# Mutating a nanobody against a bacterial DUF507 family protein

The target is a bacterial DUF507 family protein: MADQNETMSSLQQQTLSQLVKDLGIDSLPEDKQNELIIKMTEILLKRIFLETMEKLGDQGREEYEKMSEGQVEPEQVAAFFKDKIRNYDEMVETIVNEFREEMLGANS

The starting nanobody, numbered sequentially along its chain: EVQLVESGGGLVQAGGSLRLSCVASGITLSNYGMAWYRQPPGNERDWVATIIFKITVYADSVKGRFTVSRDNAKNTLYLQMNSLEPEDTATYYCWDKRNDIWGQGTLVTVSS

In silico complex, binder last:
């Protein structure tokens, strides 16, 4: 019920938390680990947003801006993206996986 | 031979600046975590800063004064140290987390 936004954010958050463990930085002070998580989250969300805006095109971006002027639930935004971008979920998953690979190392 | 070699240390007056370099040979520096540590005379090695990809975090004692950066083309990690204080006196080491390799260190002495 109250977890719909948290479910989408929760999956991304679980991925980032596991990434912190995989990077072997859990020996840093907890506030520094949290700082890393916040910064990684900001980068990941920005990449998803930029790719989404590119895929929407001029017309789609105009429709998005118009919709966002009102009171809009996250589910409505997600439905809009899925409607306008043929394989939106796959696009997001690809971006998340590429981000994970970059964080873990340049050569695989 | 895989090595990390620090340089750029020396004697500097309080309030001054230094730029440390850590050049890797035998490996290519990666997006995987790299860090700077320091060991003050007669004390344990303390964490200073970490860089992973483009993300940086700093110990509170150096935040706002020190900046870590990486130049992949030169295979080099940097530590820019500004507004140096006597308590920054230490041997500074770079560390490559993935290969668990340390440099030999470079001494920084900050005089009052």
């Amino acid at each position: 019920m109250a977890d719909q936004n948290e479910t989408m954010s929760s999956l991304q958050q679980q991925t980032l938390s596991q990434l912190v463990k995989d990077l072997g930085i859990d020996s840093l002070p907890e506030d520094k680990q949290n700082e890393l998580i916040i910064k990684m989250t900001e980068i990941l969300l920005k990449r998803i947003f930029l790719e989404t805006m590119e895929k929407l095109g001029d017309q789609g971006r105009e429709e998005y801006e118009k919709m966002s002027e009102g009171q809009v639930e996250p589910e409505q935004v997600a439905a809009f993206f899925k409607d306008k971008i043929r394989n939106y979920d796959e696009m997001v998953e690809t971006i998340v996986n590429e981000f994970r690979e970059e964080m873990l190392g340049a050569n695989s | 031979e895989v090595q990390l070699v620090e340089s750029g240390g020396g004697l500097v007056q309080a309030g001054g600046s230094l730029r440390l370099s850590c050049v890797a040979s035998g490996i290519t520096l990666s997006n995987y975590g790299m860090a700077w540590y320091r060991q003050p005379p007669g004390n344990e090695r303390d964490w200073v800063a970490t860089i992973i990809f483009k993300i940086t975090v700093y110990a509170d004692s150096v935040k706002g004064r020190f900046t870590v950066s990486r130049d992949n083309a030169k295979n080099t990690l940097y530590l820019q140290m500004n507004s140096l204080e006597p308590e920054d006196t230490a041997t500074y080491y770079c560390w490559d987390k993935r290969n668990d390799i340390w440099g030999q260190g470079t001494l920084v002495t900050v005089s009052s």

All structures and changes in binding here are computed predictions, not measurements.

## CDR2 and its neighbours

If you make F53G, I55D and V57I in the binder's CDR2, predicted binding drops sharply. Originally, F53 rests against target E102 and M103, I55 against L36, K39, M40 and I43, and V57 against E35 and L36. The variant has no reliable pose, but losing a ring and pushing a charge into a greasy patch are both plausible causes. The starting design remains the current lead.

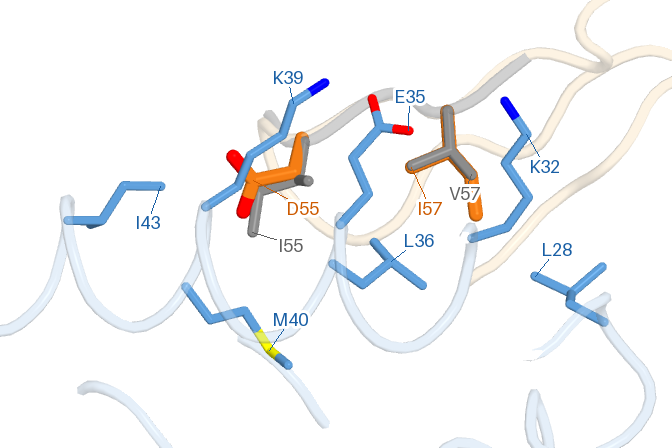
I55D and V57I overlaid on the earlier pose near target L36, K39 and I43, with old side chains gray, new ones orange and target residues blue. The close-ups each come from a single predicted structure, whose polar contacts are dashed; the text counts only contacts that most of the models share.

N31L in CDR1, with I52V and V57Y in CDR2, seems to diminish predicted affinity greatly. In the current lead, binder N31 only grazes target E102 and M103, while I52 sits on L23 and I25. The variant cannot be placed confidently. Valine may underfill the I52 site, or tyrosine may crowd position 57.

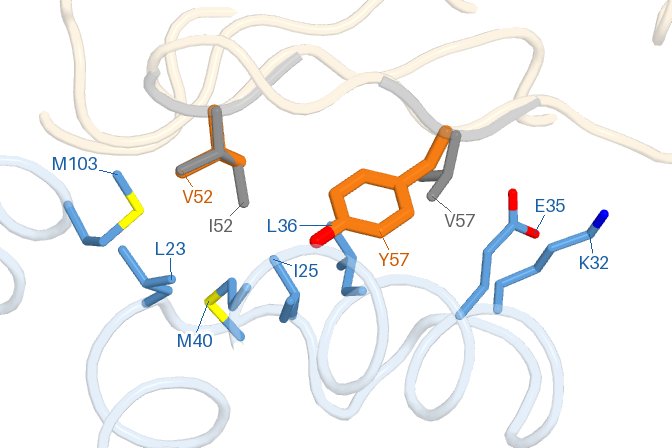
V57Y and I52V overlaid on the earlier pose near target L23, I25, E35 and L36.

Carrying S30I (CDR1), Y58F (CDR2) and R98M (CDR3), the binder forms a weaker modelled interaction than the current lead. Binder S30 and R98 have no steady contacts to lose, and Y58 hydrogen-bonds to target K32 through its backbone, which phenylalanine shares. With no dependable new pose, the contacts leave this loss unexplained.

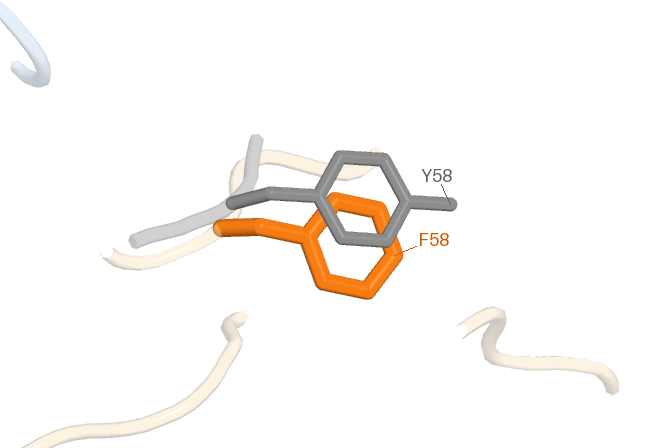
Y58F, with no target residue near enough to draw.

If you make N31L, I52A and K54E (also in CDR2), predicted binding falls a long way. No trustworthy pose emerges. Binder K54 has no steady partner and N31 is peripheral, so I suspect alanine, which removes most of the side chain resting on target L23 and I25.

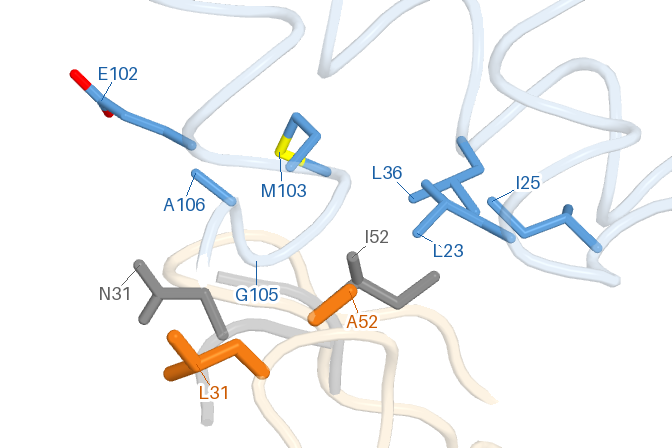
I52A and N31L near target L23, I25, E102 and M103.

I52A and K54E alone also appear to cut predicted affinity severely, again leaving the pose uncertain. The loss therefore does not require N31L. A cavity at binder position 52 is plausible, though the charge reversal at 54 could matter too.

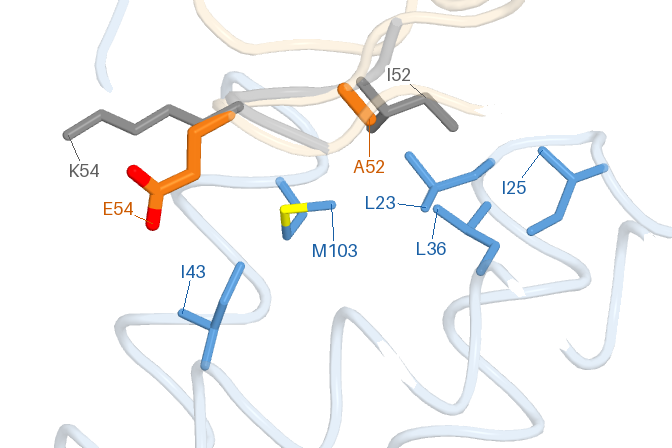
I52A and K54E near target L23, I25 and L36.

With N31L, I52L and F53Y, the binder is expected to hold the target less tightly than the current lead, and its placement is unclear. Leucine branches differently from isoleucine, and tyrosine adds a hydroxyl to the ring lying on target E102 and M103. Even these conservative changes may disturb a snug fit.

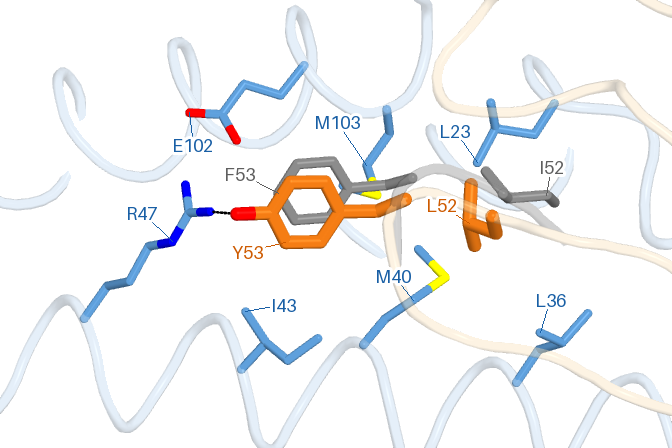
F53Y and I52L near target L23, E102 and M103.

## CDR3 and CDR1 around target L23 and L104

If you make K97F and R98H in CDR3, predicted binding goes down. Binder position 97 moves from target G24 onto L23, and H98 hydrogen-bonds to the L104 backbone, where R98 had no steady contact. Both look useful, so the contacts do not account for the result.

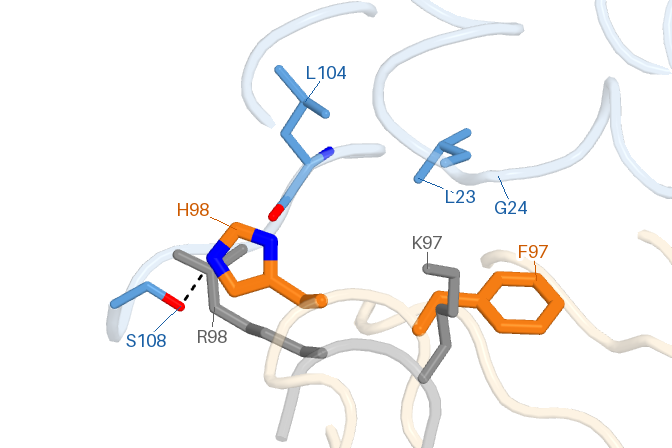
K97F and R98H near target L23, G24 and L104.

S30Q and Y32V in CDR1, with K97I in CDR3, seem to enhance predicted affinity. Binder position 30 still has no steady partner, V32 gives up the tyrosine's contact with target L104, and I97 lies on G24 as lysine did. Meanwhile, binder R98 settles onto L104 and F53 reaches target I43. Perhaps the smaller residue at 32 makes room for R98, but no mutation is isolated. All three carry forward into the current lead.

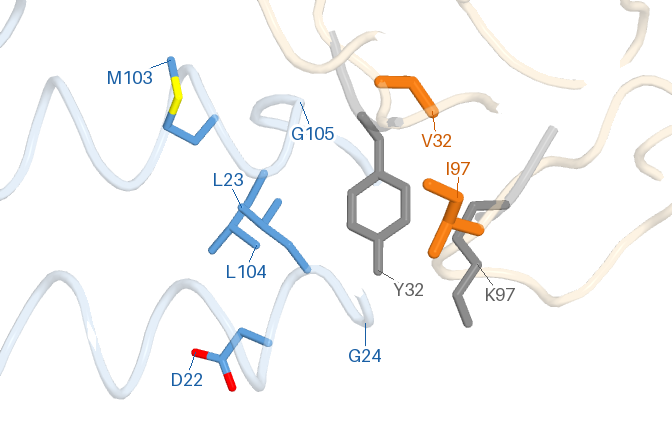
K97I and Y32V near target L23, G24 and L104.

## The helical face around target L36 and M40

Carrying V32I, I55L and V57Q, the binder makes a weaker predicted interaction than the current lead. Binder I32 merely brushes target residues 103–105, and L55 loses M40. Q57 packs against target K32 and L36 and hydrogen-bonds to E35 and the K32 backbone. However, the binder's framework loses the W47 contact with target L28 and the D60 salt bridge to K32, although D60 also escapes the like-charged D31. The new hydrogen bonds apparently do not repay the losses.

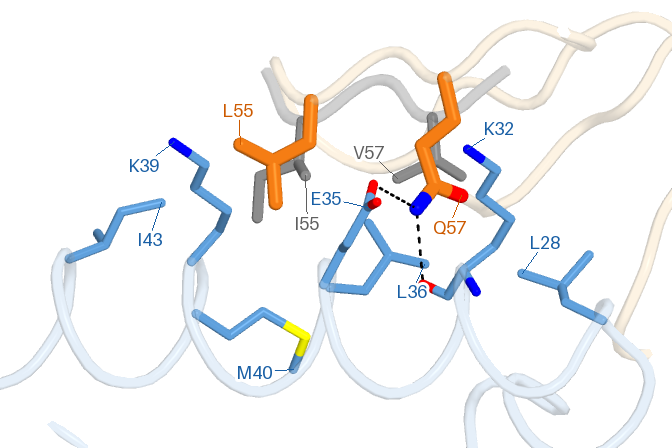
I55L and V57Q near target K32, E35, L36 and M40.

If you make I55M and I97S, computed binding declines. Binder M55 keeps target K39, M40 and I43 but loses L36. S97 only skims L23 where I97 rested on G24, and binder R98 comes off L104. Thinner hydrophobic packing at both sites could explain it.

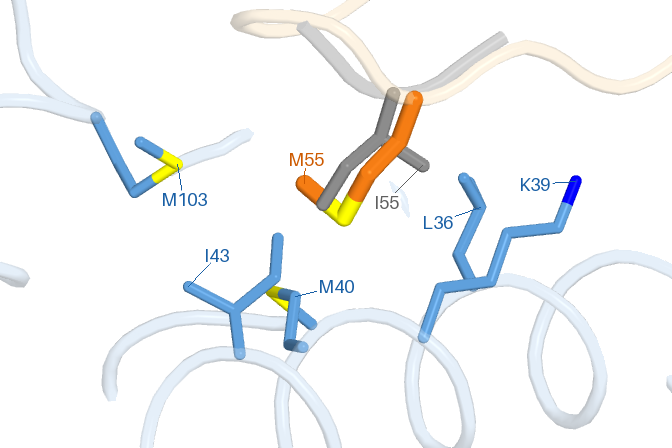
I55M near target L36, K39, M40 and I43.

Q30N and I55D appear to reduce predicted affinity drastically, leaving no credible pose. Binder Q30 has no steady contact, which points toward D55. Even with target K39 nearby, a carboxylate is probably costly to bury against L36, M40 and I43.

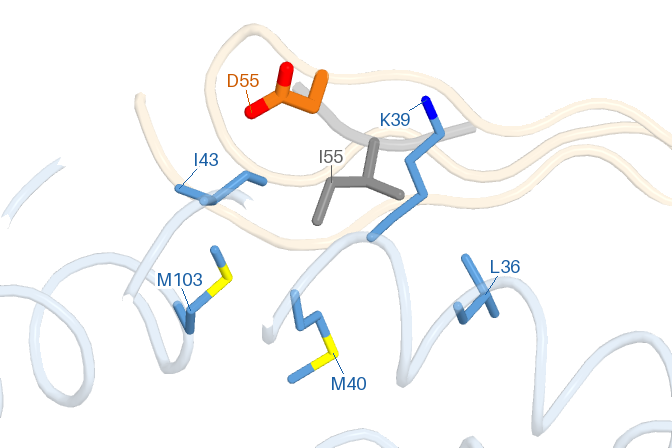
I55D near target L36, K39, M40 and I43.

## The loops around target L23 and M103

Carrying G33A in CDR1 and N99R in CDR3, the binder forms a stronger modelled interaction than the current lead. Neither original residue has a steady contact, and nor does R99, while A33 lightly touches target L23. Binder I52 gains L36, I97 shifts from G24 to L23, and T56 loses its backbone hydrogen bond to target K39. Alanine may stiffen the loop and improve the neighbouring packing, though R99 could contribute. This becomes the current lead.

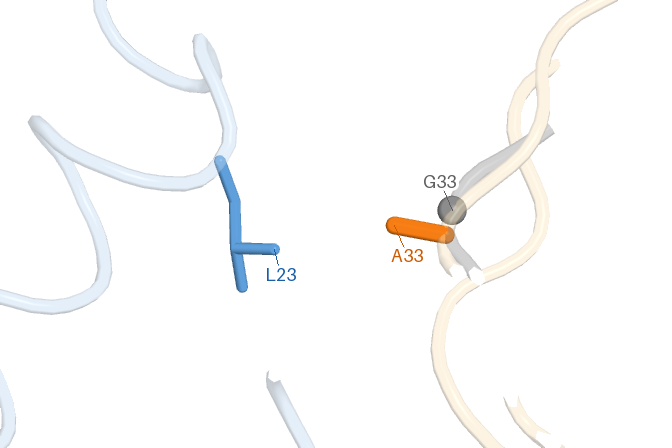
G33A beside target L23.

If you make N31P and Y58F, predicted binding goes down. Proline gives up binder N31's glancing contacts with target E102, M103, G105 and N107, while F58 keeps the backbone bond to K32. Binder V32 gains M103 and T56 regains its bond to K39, so the contacts offer no clear explanation. Proline may strain CDR1, or the tyrosine hydroxyl may matter indirectly.

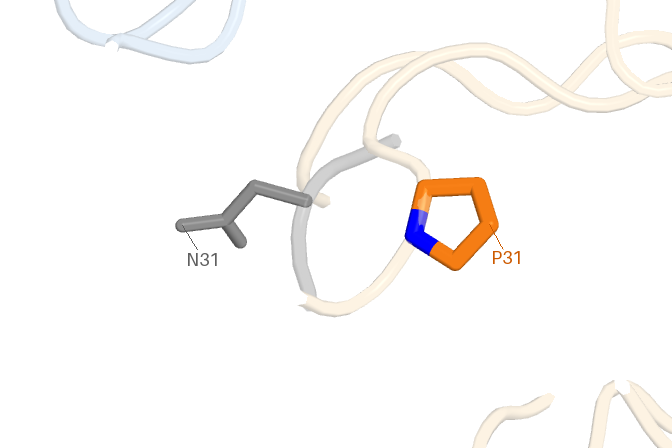
N31P with the old binder overlaid on the new pose and no target residue near enough to draw.

Y58L and R98N seem to lower predicted affinity substantially. In the current lead, binder R98 lies on target L23 and L104 and hydrogen-bonds to the L104 backbone. The shorter N98 just grazes those residues and D22. L58 keeps its backbone bond and T56 regains one, but binder I52 and I55 both lose target L36, and W47 loses P29. The packing appears to loosen broadly.

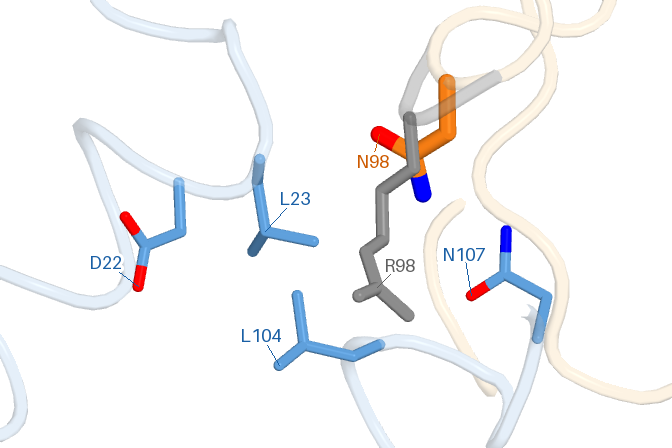
R98N near target D22, L23, L104 and N107.

With V32I, I55F and T56Q, the predicted interaction is far weaker than the current lead's. Binder I32 extends a faint contact with target G105 across residues 102–105, and Q56 skims E35 and K39 as threonine did. F55 keeps K39 and I43 but loses L36 and M40, suggesting that a flat ring fits poorly where isoleucine sits.

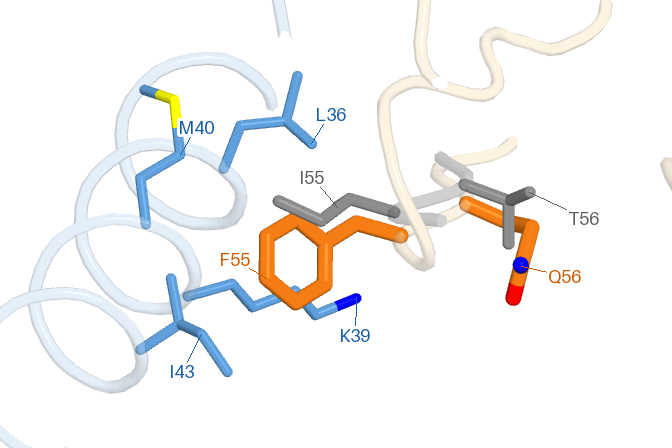
I55F and T56Q near target L36, K39, M40 and I43.

If you make N31D, V32L and R98S, modelled binding decreases. Binder L32 sits more firmly on target G105, and A33 on L23. But D31 puts a negative charge beside target E102, and S98 trades arginine's packing and hydrogen bond for faint contact with D22 and L104. Repulsion and lost reach probably outweigh the gains.

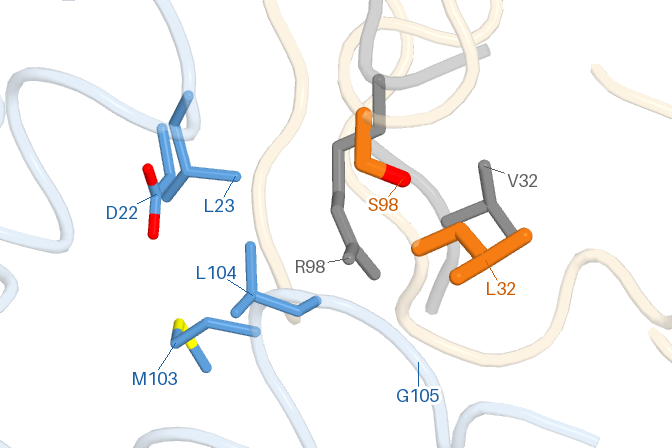
R98S and V32L near target L23, L104 and G105.

I52T and I55Y appear to diminish predicted affinity greatly, and no convincing pose remains. Binder I52 covers target L23, I25, L36 and M103 in the current lead, next to I55's patch. Both replacements bring hydroxyls to this largely nonpolar surface, and tyrosine adds bulk, so either could be responsible.

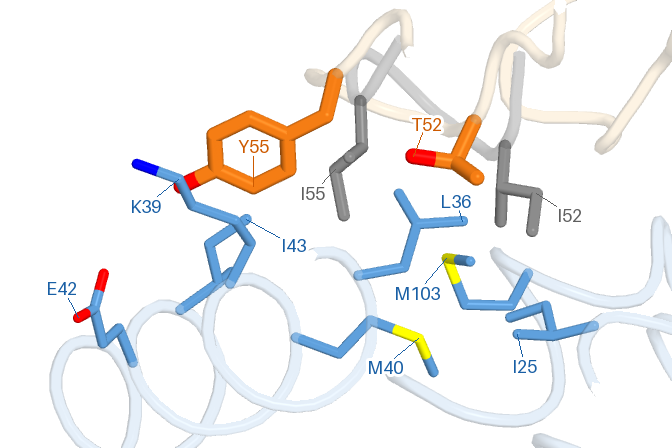
I55Y and I52T near target I25, L36, M40 and I43.

## What this target wants from a binder

The best design carries S30Q, Y32V, G33A, K97I and N99R. It is predicted to bind far better than the start, with moderate confidence in the interface.

Final sequence: EVQLVESGGGLVQAGGSLRLSCVASGITLQNVAMAWYRQPPGNERDWVATIIFKITVYADSVKGRFTVSRDNAKNTLYLQMNSLEPEDTATYYCWDIRRDIWGQGTLVTVSS

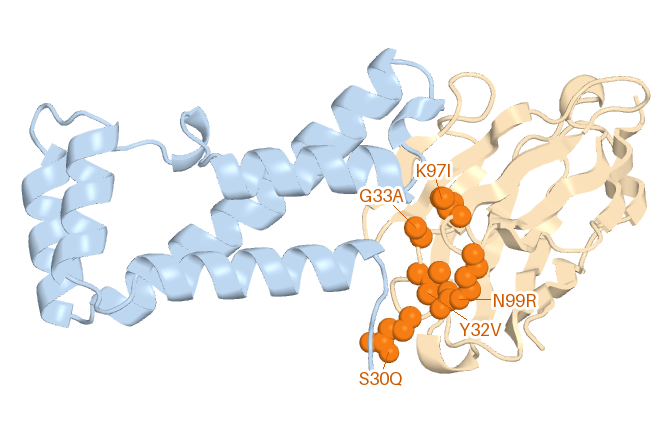
The final complex, with the target pale blue, the binder pale orange and mutated side chains as orange spheres.

The predictions favor a closely fitted hydrophobic CDR2. Keep binder I52 against target L23, I25, L36 and M103, F53 against I43, E102 and M103, I55 against L36, K39, M40 and I43, and V57 against E35 and L36. Every variant replacing either isoleucine fares worse, although each carries other mutations too.

In CDR3, they favor an aliphatic residue at 97 on target L23, and arginine at 98, long enough to span L23 and L104 and bond to the L104 backbone. Compact V32 and A33 in CDR1 accompany the gains, possibly by letting their neighbours settle. Preserve binder W47 against target L28, P29 and K32, along with the Y58 backbone bond and D60 salt bridge to K32.

The predictions argue against charge, hydroxyls or rings at binder position 55, smaller residues at 52 or 98, and an acidic residue beside target E102. Extra hydrogen bonds do not appear to compensate for losing the nonpolar fit.